A binder for this site on a bacterial cupin has to solve a mixed chemical problem. Aromatic and aliphatic side chains, which favor burial, lie among carboxylates and amides, which need new polar partners when they give up water. The binder here is an antibody Fv, examined through a ranked series of candidates. All structures and changes in binding are computed, not measured in the lab.

The target sequence is: MNNETIIKDPSSSDTGWEFLDGSTRSAVNLRTSFVGIGTYRPGWRWSEHVGKQTGKPSENHIGYILSGSFIVKSANGEESVVGPSEAFELAPGHDAWVNGDQPCVALDFGCNEKHEL

The starting Fv is: VH: QVQLVQSGAEVKKPGASVKVSCKASGYTFTESFMHWVRQAPGQGLEWMGYINLLSDSTKYAQNFQDRVTMTRDTSISTAYMELSRLRSDDTAVYYCARTFPFSDPQIMAYWGQGTTVTVSS VL: DIVMSQSPSSLSASVGDRVTITCKSSQSVYNPSFEGNLLAWYQQKPGKSPKLLIYWASNRASGVPDRFSGSGSGTDFTLTISSLQPEDFATYYCQQQQRPFTFGQGTKLEIK

A model of the two together, with the target as the first chain:
Amino acid sequence: MNNETIIKDPSSSDTGWEFLDGSTRSAVNLRTSFVGIGTYRPGWRWSEHVGKQTGKPSENHIGYILSGSFIVKSANGEESVVGPSEAFELAPGHDAWVNGDQPCVALDFGCNEKHEL
Amino acid sequence: QVQLVQSGAEVKKPGASVKVSCKASGYTFTESFMHWVRQAPGQGLEWMGYINLLSDSTKYAQNFQDRVTMTRDTSISTAYMELSRLRSDDTAVYYCARTFPFSDPQIMAYWGQGTTVTVSS
Amino acid sequence: DIVMSQSPSSLSASVGDRVTITCKSSQSVYNPSFEGNLLAWYQQKPGKSPKLLIYWASNRASGVPDRFSGSGSGTDFTLTISSLQPEDFATYYCQQQQRPFTFGQGTKLEIK
């Protein structure tokens, strides 16, 4: 039944939204997973642009950097730089922000959740 | 504490333009988006577009893409919506609606009092 | 665009009644990155501007009485008023924010 190949463009303007600072992210749902792509401007920070609005700590994130870099900070305070062609998995409670004065373009992935109850 | 005060009612002829203002207070003007929504008499709500008050980038609903312009003046904390080539079916109450501060996703949390625009011959 | 359909278009009820209003979207309004359904409910009284009641399907806005609650996920959503009060006479709108913003056609609630 669900054997069909699903092909979608996550960068479509119809599926994207704009952060206040002009950074953007868009995403598509596949069968079991989502794929997002974001262009994050210098000064973009997860805790400011997402966490303040949700009121929740960040959850596990998996991604891949296409260009630019992020600084990621784990819940225990350890900081790392994630740069181009690097995959990353960030544990819950992390923060992340654009490193330096260049935009960061990144993919992000995860499992779709059921939306029942 | 958060307030949006809109300009007064307008009566226009078909073919004219109208520019509605929305003055915001309560938190830093540029920390939000401003949406514009209209409501024709006896009808529901129709989203027209938004402006990012920080960057002035805009997104318009397809129906309005060629007739609407949204701008802002940060020095007086005021957003504007201009609708051109008015038709009689543009008669409506026009609302500005402002998002929560630092808003993503965009939530239309605060609404102006509305501006009645009447388009008649 | 995502089409929002509300049911019923109107209803009458008595003070103290439990009232439910439904909203159905033509496509899912769930956003995996925010782990939430991008759906809001508004109340509009005659001659007044809309007032935000519920955001992200179930979060009550500040100052909104506890009798208002939102539930649902994906494409099917419900606004519930657990004990109707005289001041709840209004029209109620749902709105999705997953793909630039569309409103339901509204549900007019009249109190007997």
């Amino acid at each position: 039944m669900n054997n069909e190949t699903i092909i979608k463009d996550p960068s479509s303007s119809d599926t994207g939204w704009e952060f206040l600072d002009g950074s953007t992210r868009s995403a598509v749902n596949l069968r079991t997973s989502f794929v997002g792509i974001g262009t994050y401007r210098p000064g973009w920070r997860w805790s400011e642009h997402v966490g303040k609005q949700t009121g929740k700590p960040s959850e596990n994130h998996i991604g891949y950097i296409l260009s630019g870099s992020f600084i990621v900070k784990s819940a225990n305070g350890e900081e790392s730089v994630v740069g181009p062609s690097e995959a990353f998995e960030l544990a819950p409670g992390h923060d992340a922000w654009v490193n330096g004065d260049q935009p960061c373009v990144a993919l992000d992935f995860g499992c779709n959740e059921k939306h029942e109850l | 504490q958060v307030q949006l005060v809109q300009s007064g009612a307008e009566v226009k002829k078909p073919g004219a333009s109208v520019k509605v203002s929305c003055k915001a207070s309560g938190y830093t003007f540029t920390e939000s988006f401003m949406h514009w929504v209209r409501q024709a008499p006896g009808q529901g709500l129709e989203w027209m577009g938004y402006i990012n008050l920080l960057s002035d980038s805009t997104k318009y609903a397809q129906n309005f893409q060629d007739r609407v312009t949204m701008t802002r003046d940060t020095s007086i904390s005021t957003a504007y919506m201009e609708l051109s080539r008015l038709r009689s079916d543009d008669t409506a109450v026009y609302y500005c609606a402002r998002t929560f501060p630092f808003s993503d996703p965009q939530i239309m949390a605060y609404w102006g009092q509305g501006t009645t625009v009447t388009v008649s011959s | 665009d995502i089409v929002m359909s509300q049911s019923p278009s109107s209803l009458s009820a008595s003070v103290g009644d439990r009232v439910t209003i439904t909203c159905k979207s033509s496509q899912s309004v769930y956003n995996p990155s925010f782990e939430g359904n991008l759906l809001a409910w508004y109340q509009q009284k005659p001659g007044k501007s809309p007032k935000l009641l519920i955001y992200w399907a179930s979060n009550r806005a500040s100052g909104v009485p506890d009798r208002f609650s939102g539930s649902g996920s994906g494409t099917d959503f419900t606004l519930t008023i657990s004990s109707l009060q005289p001041e709840d006479f209004a029209t109620y709108y749902c709105q999705q924010q997953q793909r630039p913003f569309t409103f339901g056609q509204g549900t007019k609630l009249e109190i007997k």

Numbering is sequential along each chain and follows no antibody scheme. Binder residues are marked heavy or light, and all others belong to the target. Each candidate is built on, and compared with, the best design so far, called the template.

At the start, heavy Y50, N52 and S57 in CDR-H2 hydrogen-bond to target E18, while heavy F33 lies across target E18, F19 and L20. The light chain's CDR-L1 reaches target W17, R25 and E59.

With heavy L54Y, heavy Q106R and light F34L, predicted binding weakens. In the template, heavy L54 rests on L20, heavy Q106 grazes E18, and light F34 covers W17 and V50. The candidate has no reliably modelled pose, so its contacts cannot single out a cause.

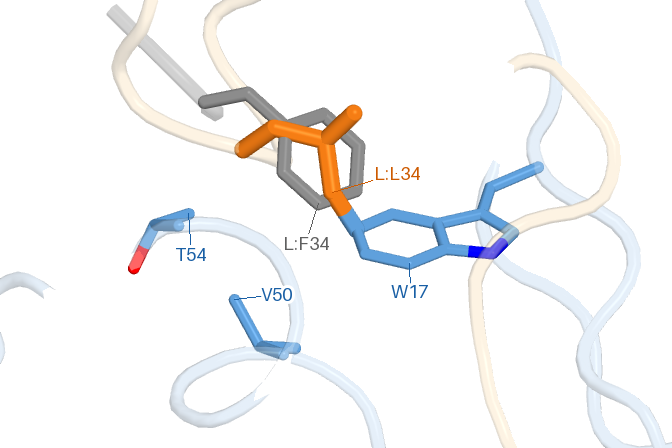
Light F34L beside target W17, V50 and T54, with the old side chain gray, the new one orange and the target's residues blue. These views use one predicted model apiece and draw its polar contacts as dashes; only those that persist from model to model count as bonds in the text.

As a result of heavy T30V, L54F and S57R, predicted affinity is lost. The template's heavy T30 and L54 lie by target L20, and its heavy S57 bonds to E18. Arginine may be too long to replace that serine despite its complementary charge, but the new pose is uncertain and any of the swaps could be responsible.

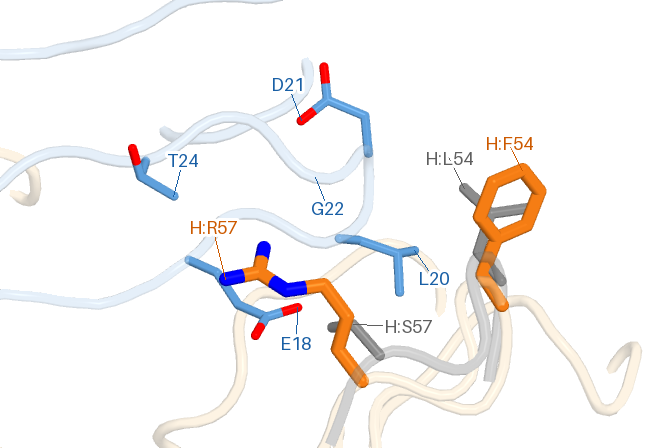
Heavy S57R and L54F near target E18, L20 and D21.

Benchmarked against the template, the candidate with heavy L54Y, heavy F100Y and light P100K ranks about equally for predicted binding and is set aside. Heavy Y54 keeps the L20 contact and adds D21. Before and after, heavy position 100 has no lasting contact and light position 100 only brushes D14. Heavy L54Y alone therefore seems unlikely to explain the first candidate's loss.

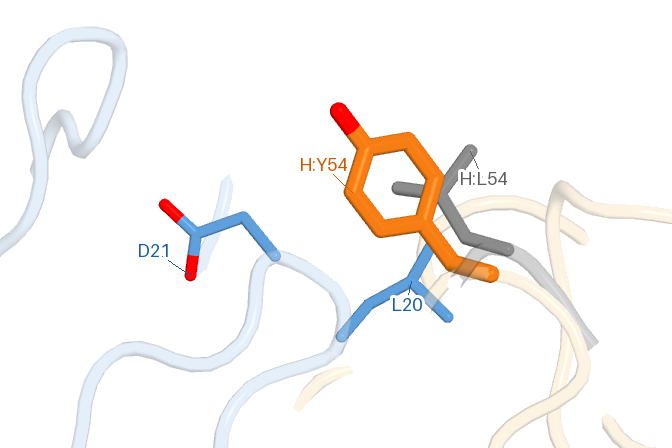
Heavy L54Y with target L20 and D21.

The heavy T30V swap, by itself, seems to hurt modelled binding. This CDR-H1 threonine scarcely reaches L20, and the valine candidate cannot be placed with confidence. Contacts do not explain the loss, though the missing hydroxyl may have supported the loop's shape.

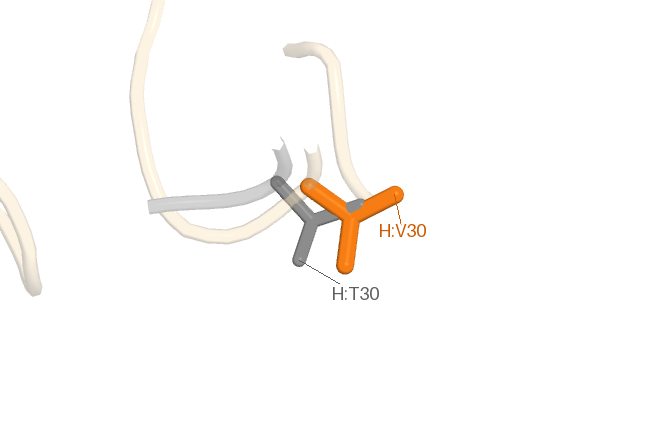
Heavy T30V, with no target residue near enough to draw.

Swapping in light Y30P is expected to leave the Fv about as good a binder. Packing moves from target H115 to N29. Elsewhere, light P32 reaches W17 and light R99 bonds to the G16 backbone, while heavy Y50 loses its bond to E18. These changes appear to cancel, and the template stays.

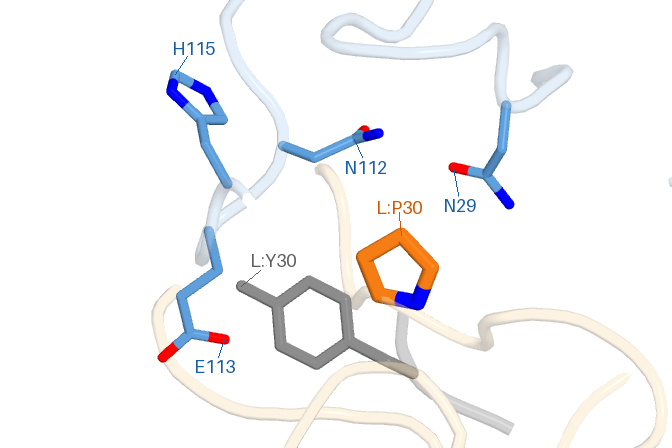
Light Y30P among target N29, N112, E113 and H115.

With light S33F, predicted binding improves. The serine in CDR-L1 hydrogen-bonds to R25, whereas phenylalanine lies against target F19, R25, Y40, W44 and V50. Burying a ring in this largely nonpolar patch probably repays the lost hydrogen bond. This candidate becomes the template.

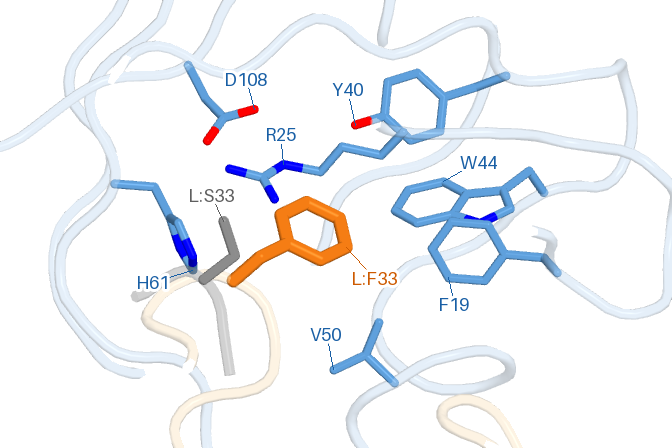
Light S33F among target F19, R25, Y40, W44 and V50.

As a result of heavy N52R, light E35H and light L38W, much predicted affinity is lost. In the template, heavy N52 bonds to E18 and the L20 backbone, light E35 bonds to the E59 backbone, and light L38 touches W17. Larger side chains may disrupt these close fits, but no dependable pose emerges to show which matters.

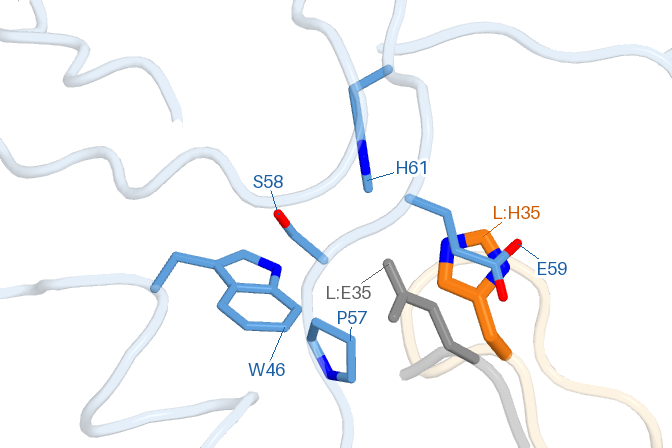
Light E35H near target S58, E59 and H61.

Against the template, the candidate with heavy S55V and P105S ranks higher for predicted binding, and both swaps are kept. Heavy V55 only skims the surface around E18 and D21. In CDR-H3, heavy P105 has no stable contact in this template, but serine hydrogen-bonds to the E18 backbone, including a main-chain pairing. Proline lacks both a backbone NH and a hydroxyl, so this swap is the likelier contributor, although neither is tested alone.

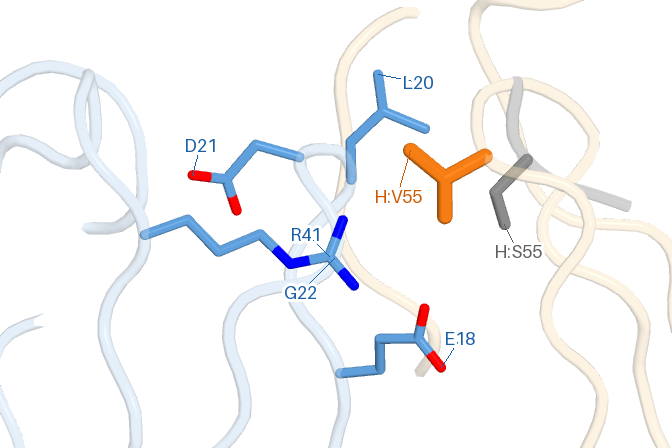
Heavy S55V near target E18, L20, D21, G22 and R41.

The light L38F swap seems to help computed binding and joins the template. The leucine has by now lost steady contact with the target, and phenylalanine restores packing on W17. Its longer, flat side chain plausibly suits the indole ring well enough to outweigh a lost contact between light Y30 and E113.

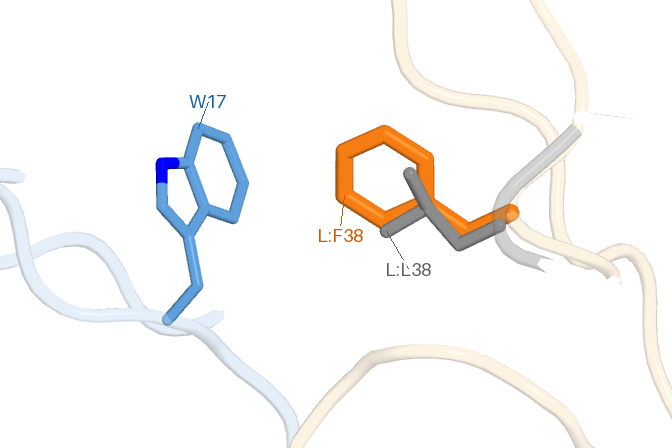
Light L38F beside target W17.

Swapping in light P32N, F34A and E35R is predicted to make the Fv a stronger binder. Light N32 keeps proline's contact with target F34 and adds hydrogen bonds to N29, N112 and the E113 backbone. Light A34 retains W17 but gives up V50, Q53 and T54. Light R35 replaces a like-charge encounter with a salt bridge to E59 and also bonds to the N60 backbone.

The pose shifts, bringing heavy F102 onto L20, E48 and H49. Better polar matching probably underlies the gain, but the credit cannot be divided. All three swaps enter the template.

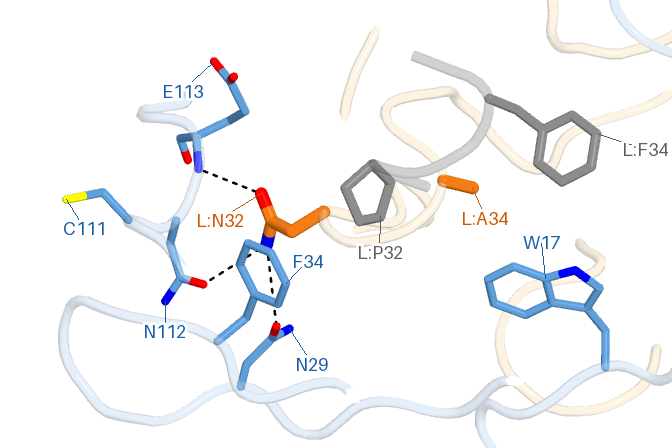
Light P32N and F34A near target W17, N29, F34 and N112, with the old binder laid onto the new pose.

With heavy L54F, heavy F102E and light F33T, predicted binding weakens sharply. Heavy F54 still meets L20, and heavy E102 trades its packing for a salt bridge to K52. Light T33 bonds to R25 but lacks the ring's contacts with target A27, F34, G36 and D108, while light N32 and R35 both lose hydrogen bonds. A loosened CDR-L1 is a plausible cause.

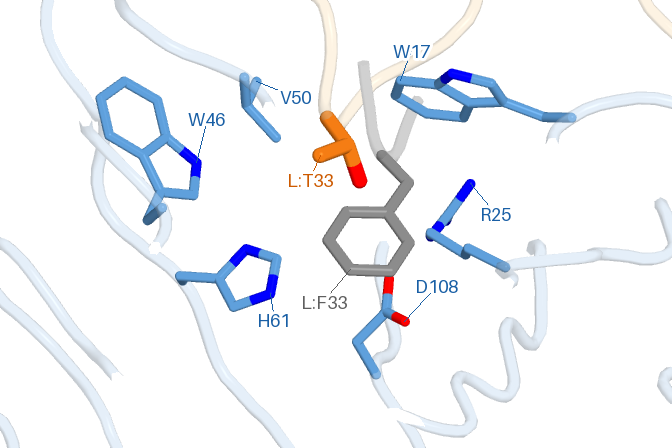
Light F33T near target W17, R25 and V50, with the old binder laid onto the new pose.

As a result of heavy S32R and light N32S, computed affinity falls steeply. Heavy position 32 hardly touches L20 in either form. Light S32 still rests on target F34 but makes none of asparagine's bonds to N29, N112 and E113, suggesting that serine is too short to span them. Heavy F102 also loses its packing.

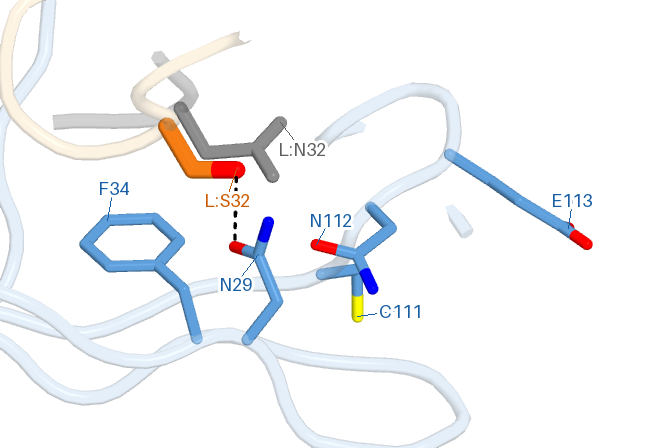
Light N32S with target N29, F34, N112 and E113.

Benchmarked against the template, the heavy D104Y candidate ranks far lower for predicted binding. Tyrosine keeps W17 and F19 and adds V50, but the backbone bond to Q53 disappears. Heavy S105 also loses its main-chain pairing with E18, and heavy F102 leaves E48 and H49. The bulky ring appears to gain its packing by displacing the surrounding loop.

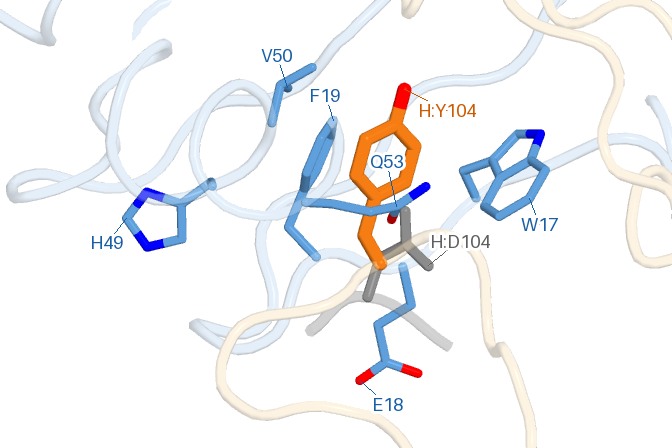
Heavy D104Y among target W17, F19, V50 and Q53.

The combination of heavy F33S, K59A and S105G seems to hurt modelled binding badly. Heavy S33 no longer covers E18, F19 and L20, heavy A59 loses a faint touch on D14 and G16, and heavy G105 drops the bonds to the E18 backbone. The pose shifts, and heavy N52 also releases E18. Stripping away so much support around one strand probably explains the loss.

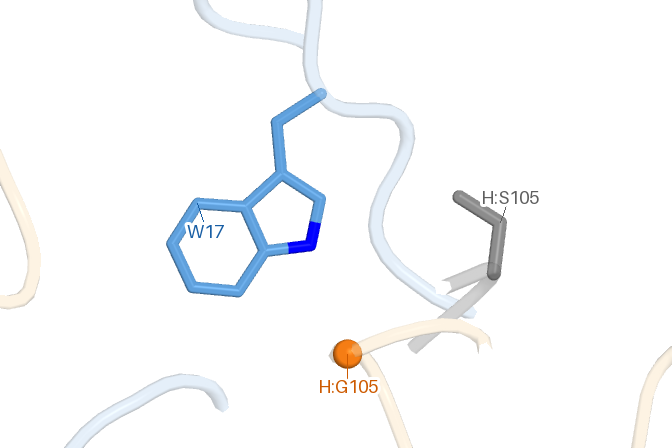
Heavy S105G beside target W17, with the old binder laid onto the new pose.

Swapping in heavy F102G and D104Y is expected to leave a weaker binder. Glycine forfeits the packing on L20, E48 and H49. Heavy Y104 again reaches V50, this time keeping the Q53 bond, yet heavy S105 again loses E18. The penalty is milder than for heavy D104Y alone, perhaps because glycine lets the loop adjust, as a new backbone bond between heavy S103 and L20 suggests.

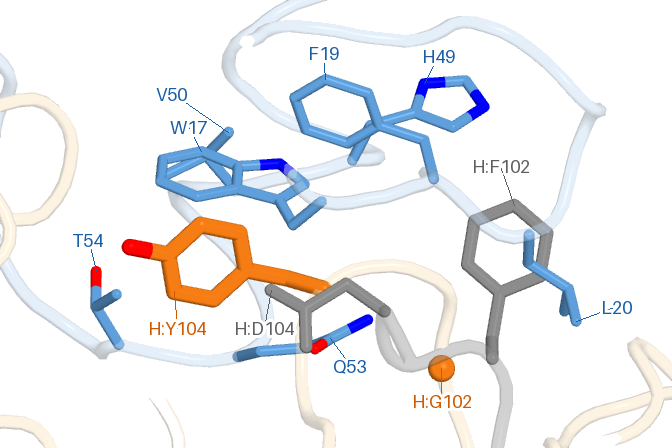
Heavy D104Y and F102G near target W17, F19, L20, V50 and Q53.

With heavy Y50H, light Y30R and light N32I, predicted binding weakens greatly. Heavy H50 loses tyrosine's bond to E18. Light I32 touches target F34, but its side chain cannot hydrogen-bond as asparagine does. Light R30 leaves H115 and forms a salt bridge with E113, which apparently falls short of compensating.

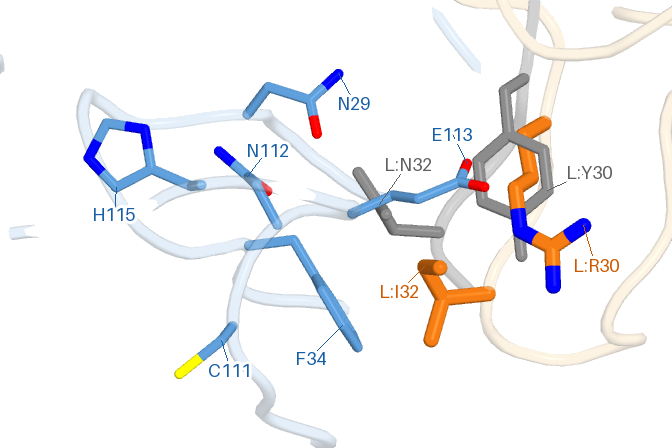
Light N32I and Y30R near target N29, F34, N112, E113 and H115.

As a result of heavy F102Y, predicted affinity is essentially neither gained nor lost, and the template stands. Tyrosine leaves E48 and H49 and only grazes L20, while heavy Y50 gains packing on E18. The contacts of heavy F102 may thus be dispensable, making their loss a weak explanation for earlier declines.

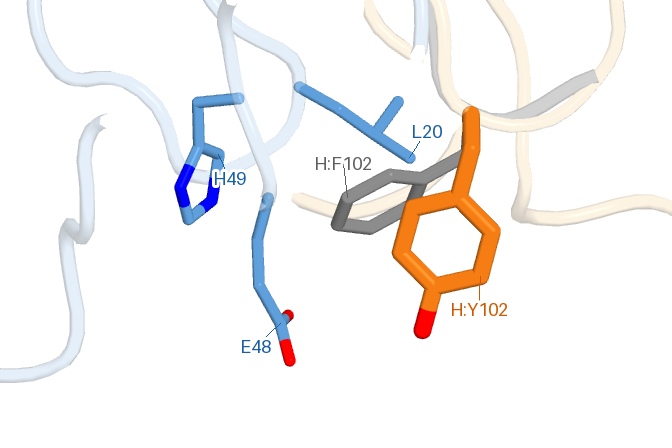
Heavy F102Y with target L20, E48 and H49.

The best design overall carries heavy S55V and P105S with light P32N, S33F, F34A, E35R and L38F. It ranks far above the start for predicted binding, and its interface is modelled with confidence.

Its sequence is: VH: QVQLVQSGAEVKKPGASVKVSCKASGYTFTESFMHWVRQAPGQGLEWMGYINLLVDSTKYAQNFQDRVTMTRDTSISTAYMELSRLRSDDTAVYYCARTFPFSDSQIMAYWGQGTTVTVSS VL: DIVMSQSPSSLSASVGDRVTITCKSSQSVYNNFARGNFLAWYQQKPGKSPKLLIYWASNRASGVPDRFSGSGSGTDFTLTISSLQPEDFATYYCQQQQRPFTFGQGTKLEIK

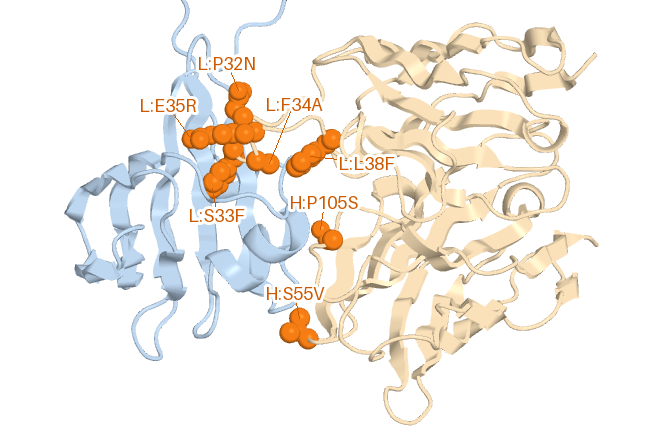
The whole final complex, with the target pale blue, the binder pale orange and side chains that differ from the start as orange spheres.

The predictions favor a binder that meets target E18 with polar groups: heavy Y50, N52 and S57 at its carboxylate, and heavy S105 at its backbone. They favor aromatic cover nearby, with heavy F33 over target E18 to L20, light F38 on W17, and light F33 against W17 and R25. At light position 32 they prefer an amide that can link N29, N112 and E113, and at light position 35 a positive charge facing E59, alongside a small light A34. Of these preferences, only those for light F33 and F38 rest on single swaps.

There appears to be some latitude at heavy positions 54, 100 and 102 and light positions 30 and 100. The predictions argue against a bulky ring at heavy 104, valine at heavy 30, and combinations that shrink either chain's F33 or remove the hydrogen bonds around target E18 and N112. On this site, an added contact or salt bridge is unlikely to pay if it comes at the cost of those networks.